Interviewer: How does a small helical binder cover greasy strands while also satisfying the charged side chains and exposed loop backbone around them? That is the problem at this site on glyoxalase.

The target sequence is: MEDTNTVIKPTAPTSEDANLRFKKIDHIAIAVSNLDQAITFYSSQLGFTLQRRLNVAGKKTGMISAEMERDGLKFVLCQGTEPESQVSRLVAEFGPGVAHIALEVDEVEVAAKALAQRGLQFDTSVINGGSLKQIFSSRDPNSGMSFEFIERHGEQGFLEENVHELFAQLEKSGAY

The starting 74-residue minibinder is: MTREEKIRKYLRNRRLSQGMIADFEQMIREAQERQAANGSDEIEAEIGATGMFLIFAVMMLSVAEKQLAILYAQ

In silico complex, binder last:
Amino acid sequence: MEDTNTVIKPTAPTSEDANLRFKKIDHIAIAVSNLDQAITFYSSQLGFTLQRRLNVAGKKTGMISAEMERDGLKFVLCQGTEPESQVSRLVAEFGPGVAHIALEVDEVEVAAKALAQRGLQFDTSVINGGSLKQIFSSRDPNSGMSFEFIERHGEQGFLEENVHELFAQLEKSGAY
Amino acid sequence: MTREEKIRKYLRNRRLSQGMIADFEQMIREAQERQAANGSDEIEAEIGATGMFLIFAVMMLSVAEKQLAILYAQ
Repeated sequence: MEDTNTVIKPTAPTSEDANLRFKKIDHIAIAVSNLDQAITFYSSQLGFTLQRRLNVAGKKTGMISAEMERDGLKFVLCQGTEPESQVSRLVAEFGPGVAHIALEVDEVEVAAKALAQRGLQFDTSVINGGSLKQIFSSRDPNSGMSFEFIERHGEQGFLEENVHELFAQLEKSGAY
Repeated sequence: MTREEKIRKYLRNRRLSQGMIADFEQMIREAQERQAANGSDEIEAEIGATGMFLIFAVMMLSVAEKQLAILYAQ
């Protein structure tokens, strides 16, 4: 019997809180020791479907990933391609497991400003991929967690923003 | 591992992380140029994945720097 199940009323947002809304967990990134084995585990035992594989190769080391999806849930499985890879070194230092959680927000720049005012540190600038934008927080040493904040737009809304930004860039570069 | 072996490990790890950060930042810029010229869902996914791998490199740089600071203070 839940005798202390107090109904927790939502805290009324302040003006800054109204600018910061977490809409959902967009995906969970998982560092693994063996990508093919992890794909088999998630597909065979949990019924996830492999949606996409990616290979990101730097000059000396690289990483491979697999997007696994089921019922609107998305896991991104990540493996380093050699022991020197950052993912391989993360696994060696901390073991395999969740590397970051991605939270969907309305507007990344607005959310990042609000979170920075609360003291959250960011390790990247905003990364603009077209129809989505991302920013990544510093790893919290007590929880081991890093967060991604991701903004997704419909095509019409995104196109309008791109046109505004293009016009601003053209005006700045004017005659020259 | 001895103290000296740990220092060599984390100096190497710091150098590797710095190189990977530079590589991924350049790859993101180049992919963003391709996306602006002729965008696609595949290029967008590439940018997102490279951004995720960039944060792994930044995280491991921080780990190496923290460990070196501890080892040099001994």

Designer: Every structure and binding outcome here is predicted, and none is measured. Swaps are always in the binder, each design building on the best design so far.

Interviewer: What happens with Asn13Gln + Leu16Val + Glu44Ser + Met52Leu?

Designer: On the target, Asn13 grazes Arg89, Leu16 meets Glu84 and Arg89, Glu44 hydrogen-bonds to Ser131, and Met52 lies against Val76, Cys78 and His100. The design is predicted to bind far worse. The binder shifts, Val16 makes little contact, and Leu52 meets target Met63 and Cys78. Shorter side chains may lack the reach.

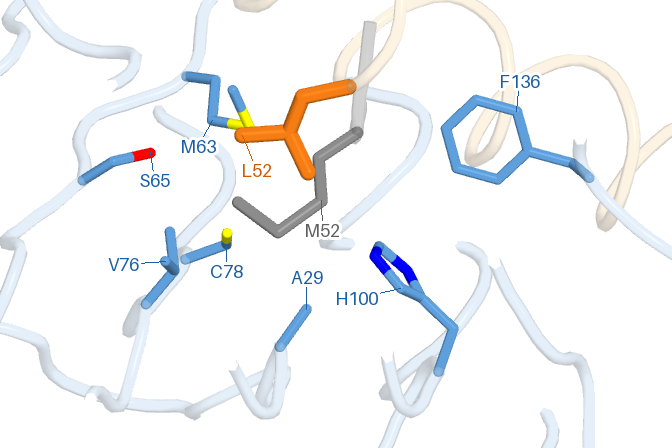
Met52Leu is shown near target Val76, Cys78 and His100, with the old side chain gray, the new one orange and target residues blue. These views use one predicted model apiece and draw its polar contacts as dashes; the text counts only contacts that most of the models share.

Interviewer: And Phe53Val + Val58Arg + Met59Asp + Met60Ser?

Designer: These second-helix residues cover target side chains including Val56, Met63, Asp123 and Leu90. Predicted binding is far worse, and no reliable pose emerges. Losing so much hydrophobic surface together is a plausible cause.

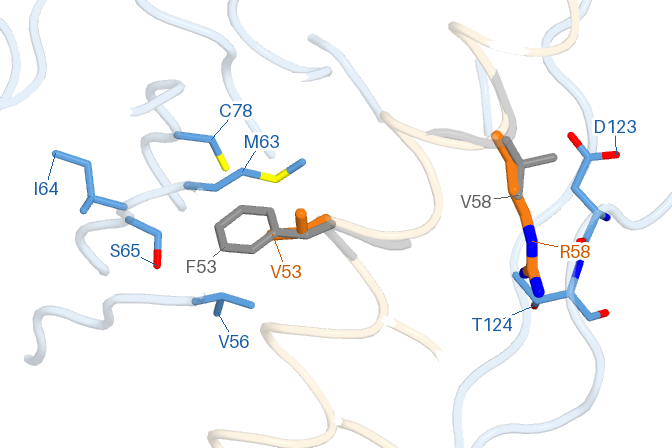
Phe53Val + Val58Arg is overlaid on the earlier pose, near target Val56, Met63 and Asp123.

Interviewer: What about Glu44Asp + Ile55Val?

Designer: Glu44 touches target Ser131 and Leu132, and Ile55 touches target Asp123 and Phe136. Predicted binding is about unchanged, so the start stays. Asp44 still bonds to Ser131 and Val55 still reaches Phe136, which may be enough.

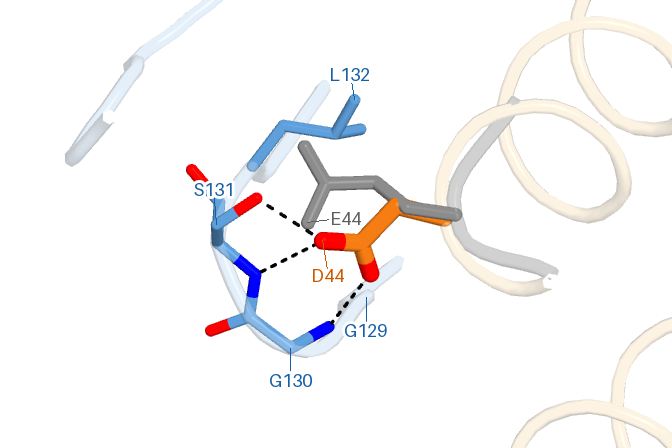
Glu44Asp is shown beside target Ser131 and Leu132.

Interviewer: In the first helix, how does Lys9Met + Leu16Ile fare?

Designer: Lys9 forms a salt bridge with target Glu93, while Leu16 rests on target Glu84 and Arg89. This design is predicted to bind worse. The pose moves, Met9 finds no stable partner, and Ile16 keeps only Glu84. The lost charge pair probably contributes.

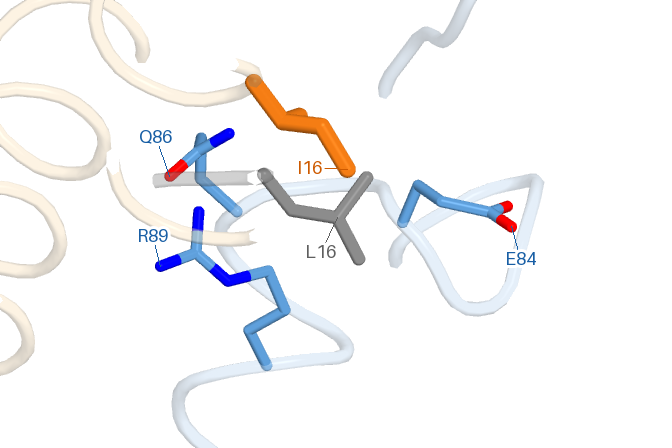
Leu16Ile is shown with target Glu84, Gln86 and Arg89.

Interviewer: What of Arg12Lys + Met20Glu + Ala49Ser + Phe53Ala?

Designer: On the target, Arg12 pairs with Glu84, Met20 touches Thr61 and Gln86, Ala49 skims Leu54 and Val56, and Phe53 covers Val56, Met63 and Ser65. Binding is expected to be far worse. Without a dependable pose, contacts cannot say which swap is responsible.

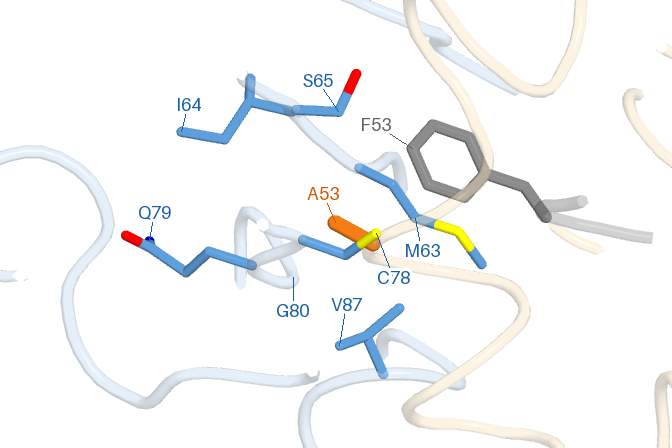
Phe53Ala is overlaid on the earlier pose, near target Met63, Ser65 and Cys78.

Interviewer: And Gly48Leu + Ala57Trp?

Designer: In the second helix, Gly48 brushes target Gln134 and Ala57 sits against target Gln86. The pair is predicted to bind far worse. Its placement is uncertain, though the added bulk may stop the helix from seating.

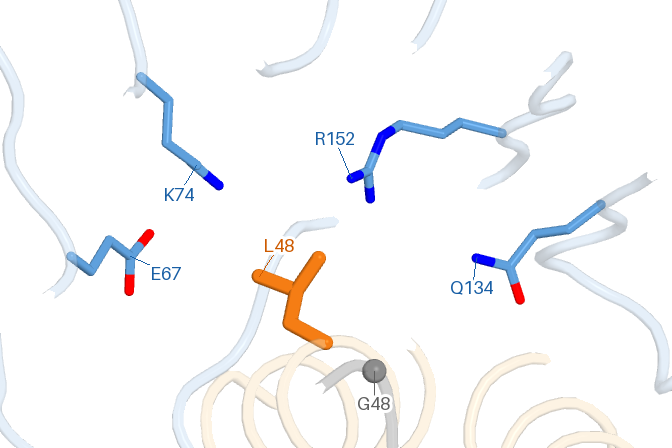
Gly48Leu is shown with target Glu67, Lys74, Gln134 and Arg152.

Interviewer: What does Glu44Tyr + Met59Phe do?

Designer: Glu44 bonds to target Ser131, and Met59 lies on target Leu90 and Arg139. The prediction is worse binding. Tyr44 touches the loop without that hydrogen bond, Phe59 adds target Phe94, and the binder shifts. The rings may fit only by displacing it.

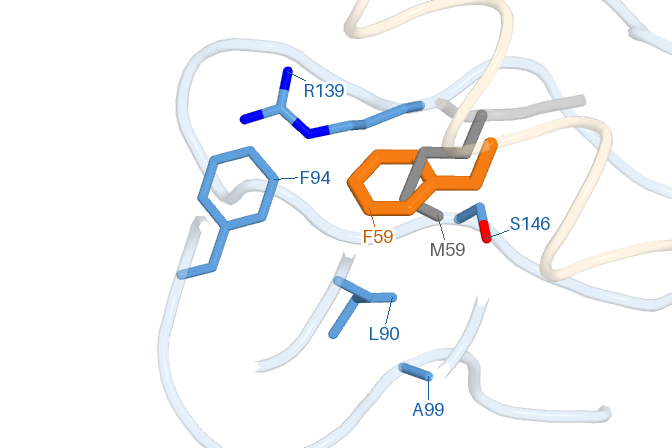
Met59Phe is shown among target Leu90, Phe94 and Arg139.

Interviewer: How about Arg12Lys + Asn13Glu + Ala45Glu + Ala57Gln?

Designer: The old residues meet target Glu84, Arg89 (faintly), Arg52 and Gln86, respectively. This is predicted to bind far worse. Glu13 and Glu45 form salt bridges with those arginines, and Gln57 bonds to Gln86 and Arg89. However, Lys12 loses Glu84, and binder Met20 and Met60 come off Gln86. The new polar links apparently cannot repay the losses.

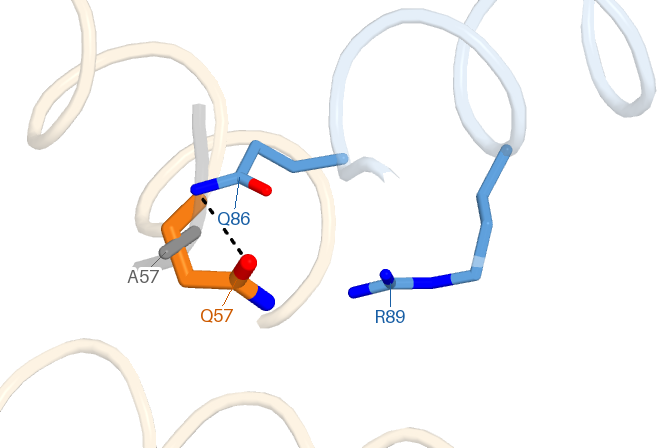
Ala57Gln is shown beside target Gln86 and Arg89.

Interviewer: What happens with Met20Glu + Gly48Gln?

Designer: Met20, in the first helix, rests on target Thr61 and Gln86, while Gly48 hardly reaches target Gln134. This design is predicted to bind far better and becomes the best design so far. Glu20 hydrogen-bonds to Thr61 and the Gln86 backbone and pairs with target Arg89, while Gln48 lies against target Leu132 and Gln134. A carboxylate seems suited to that polar patch, but neither swap is isolated, and Glu20 also appears in an earlier losing combination.

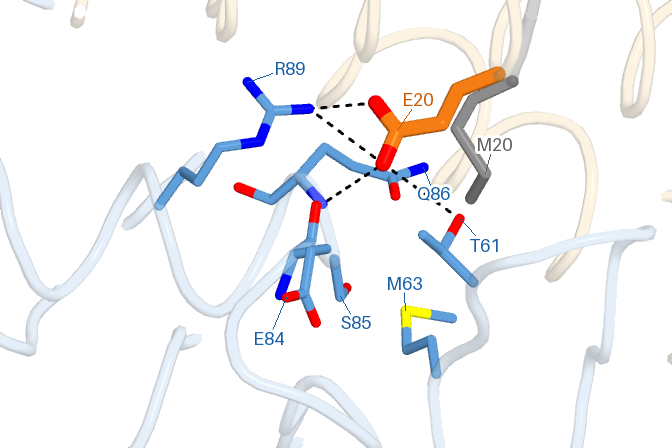
Met20Glu is shown with target Thr61, Gln86 and Arg89.

Interviewer: From there, Gln32Asp + Gln48Ile + Phe56Leu + Met59Arg?

Designer: On the target, Gln32 bonds to the Asn128 backbone, Gln48 meets Leu132 and Gln134, Phe56 nestles among residues including Met63, Cys78 and Val87, and Met59 now only skims Leu90 and Arg139. Predicted binding is far worse, with no trustworthy pose. Placing Arg59 near the positive Arg139 is one possible cause.

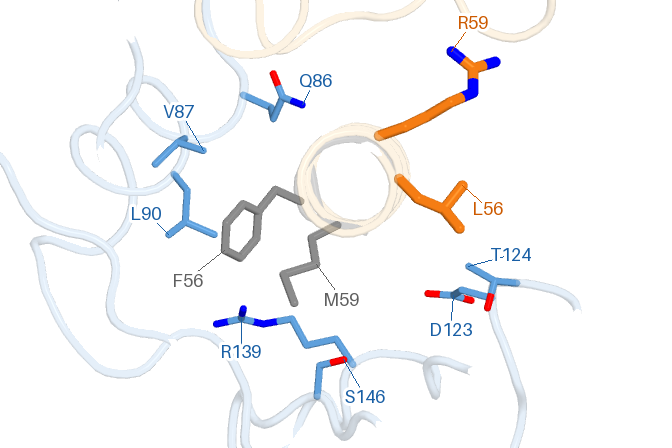
Phe56Leu + Met59Arg is overlaid on the earlier pose, near target Val87, Leu90 and Arg139.

Interviewer: And Ile55Ala + Ser62Arg?

Designer: Ile55 touches target Asp123 and Phe136, and Ser62, further along the second helix, has no consistent partner. The design is predicted to bind better, so both swaps carry forward. Ala55 keeps Phe136, and Arg62 forms a salt bridge with Asp123. That acid may prefer a positive neighbor to a greasy one.

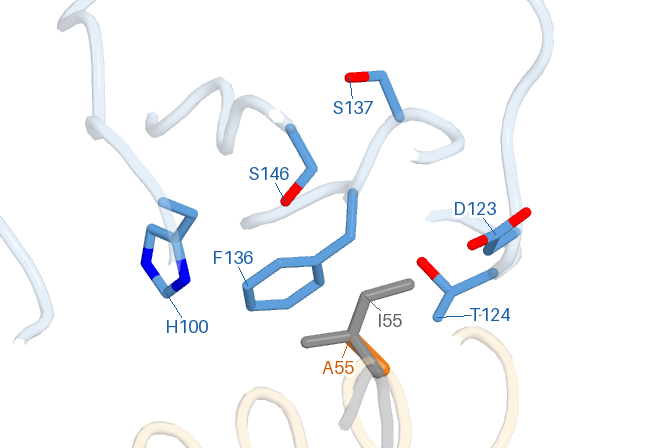
Ile55Ala is shown near target Asp123, Thr124 and Phe136.

Interviewer: What about Asp23Glu + Met27Gln?

Designer: From the first helix, Asp23 bonds to the backbone of target Lys59, and Met27 touches target Ala57. Predicted binding stays about level, and neither swap is kept. Glu23 preserves the bond and Gln27 bonds to the Ala57 backbone, suggesting an even trade.

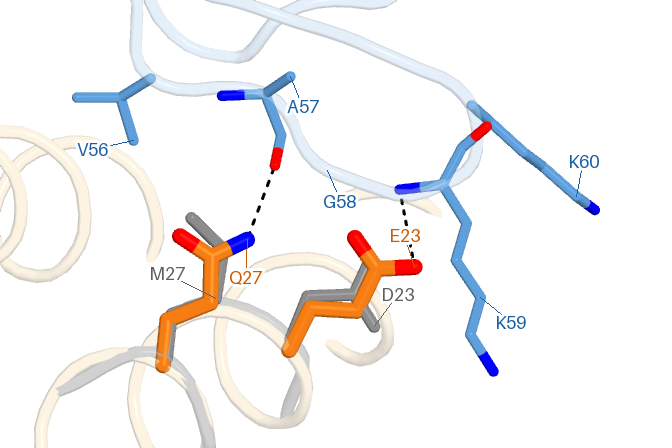
Asp23Glu + Met27Gln is shown along target Ala57, Gly58 and Lys59.

Interviewer: How does Phe24Ile + Thr50Leu compare?

Designer: Both old residues touch target Val56, and Phe24 also reaches target Met63. It is predicted to bind about as well, so the best design so far stands. Ile24 loses regular contact, but Leu50 still covers Val56, perhaps compensating.

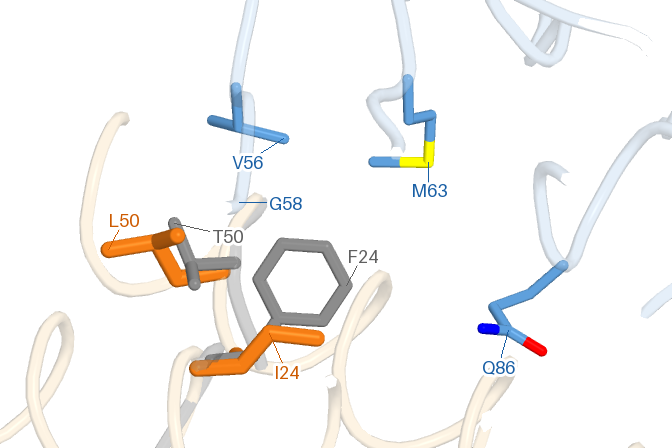
Phe24Ile + Thr50Leu is shown near target Val56 and Met63.

Interviewer: And Gln35Leu + Gln48Ala + Phe53Ala + Phe56Ile?

Designer: On the target, Gln35 bonds to the Gly129 backbone and Gln48 touches Leu132. Phe53 now covers Val56, Met63, Cys78 and Val87, and Phe56 covers Gln86, Val87, Leu90 and Ala99. Binding is predicted to be better, and all four swaps are kept. Leu35 rests on Gly129, Ala48 makes only light contact, Ala53 retains Met63, and Ile56 loses only Ala99. Elsewhere, binder Met27 gains target Val56 and binder Ala49 gains target Leu54. Smaller side chains may let the helices settle differently, though Ala53 also occurs in a losing design, so context seems to matter.

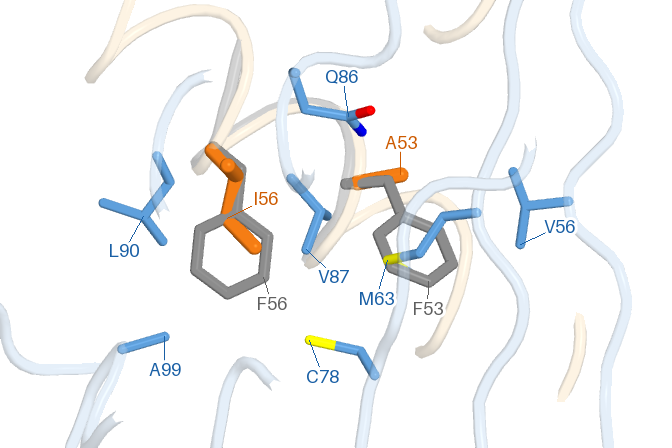
Phe56Ile + Phe53Ala is shown among target Met63, Gln86, Val87 and Leu90.

Interviewer: What does Arg12Asn + Lys66Tyr do?

Designer: Arg12 pairs with target Glu84, and Lys66 grazes target Pro141. Predicted binding hardly changes, and the swaps are dropped. Neither new residue holds a lasting contact, while binder Met60 gains target Gln86. The Glu84 salt bridge appears dispensable here.

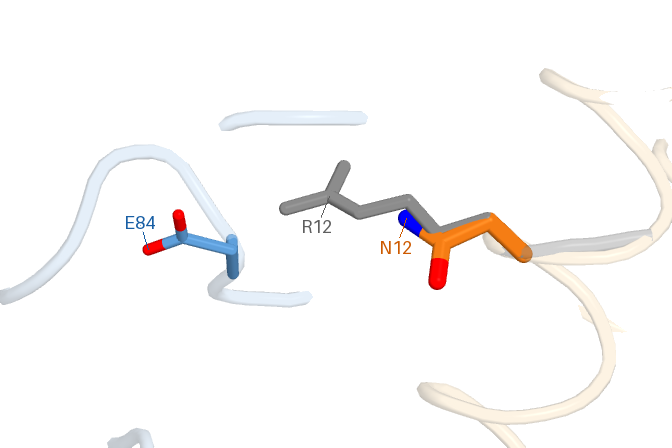
Arg12Asn is shown with target Glu84.

Interviewer: Which design is best overall?

Designer: The one carrying Met20Glu + Gln35Leu + Gly48Ala + Phe53Ala + Ile55Ala + Phe56Ile + Ser62Arg. It is predicted to bind far better than the start, with a confidently modelled interface.

Its sequence is: MTREEKIRKYLRNRRLSQGEIADFEQMIREAQERLAANGSDEIEAEIAATGMALAIAVMMLRVAEKQLAILYAQ

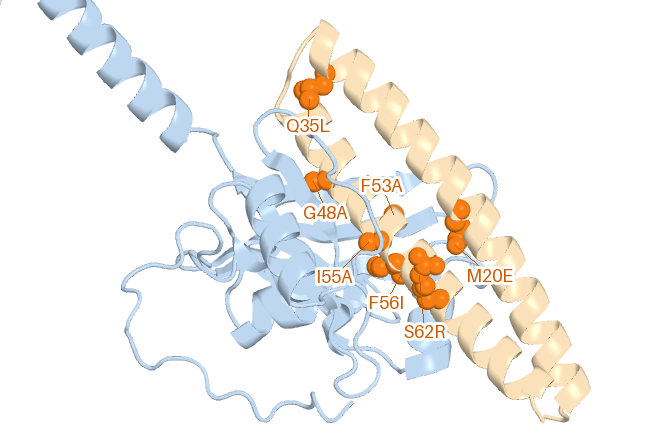
The whole final complex is shown with the target pale blue, the binder pale orange and side chains that differ from the start as orange spheres.

Interviewer: So what does this target want from a binder?

Designer: The predictions favor a second helix with a hydrophobic face of modest bulk. Binder Met52 reaches target Val76, Cys78 and His100, Ile56 and Met60 cover target Leu90, and Met59 lies along target Arg139, with alanines at binder positions 48, 53, 55 and 57.

Around that face, they favor matched polar partners: binder Glu20 for target Thr61 and Arg89, Arg62 for target Asp123, Lys9 for target Glu93, and an acid at 44 for target Ser131. Binder positions 12, 23, 24, 27, 50 and 66 look more tolerant.

They disfavor combinations that put large hydrophobic residues at binder positions 48 and 57, place a charge or ring at 59, or shorten Leu16 and Met52, as well as new salt bridges that come with lost packing. Because the swaps come in groups, each single-position preference remains an inference.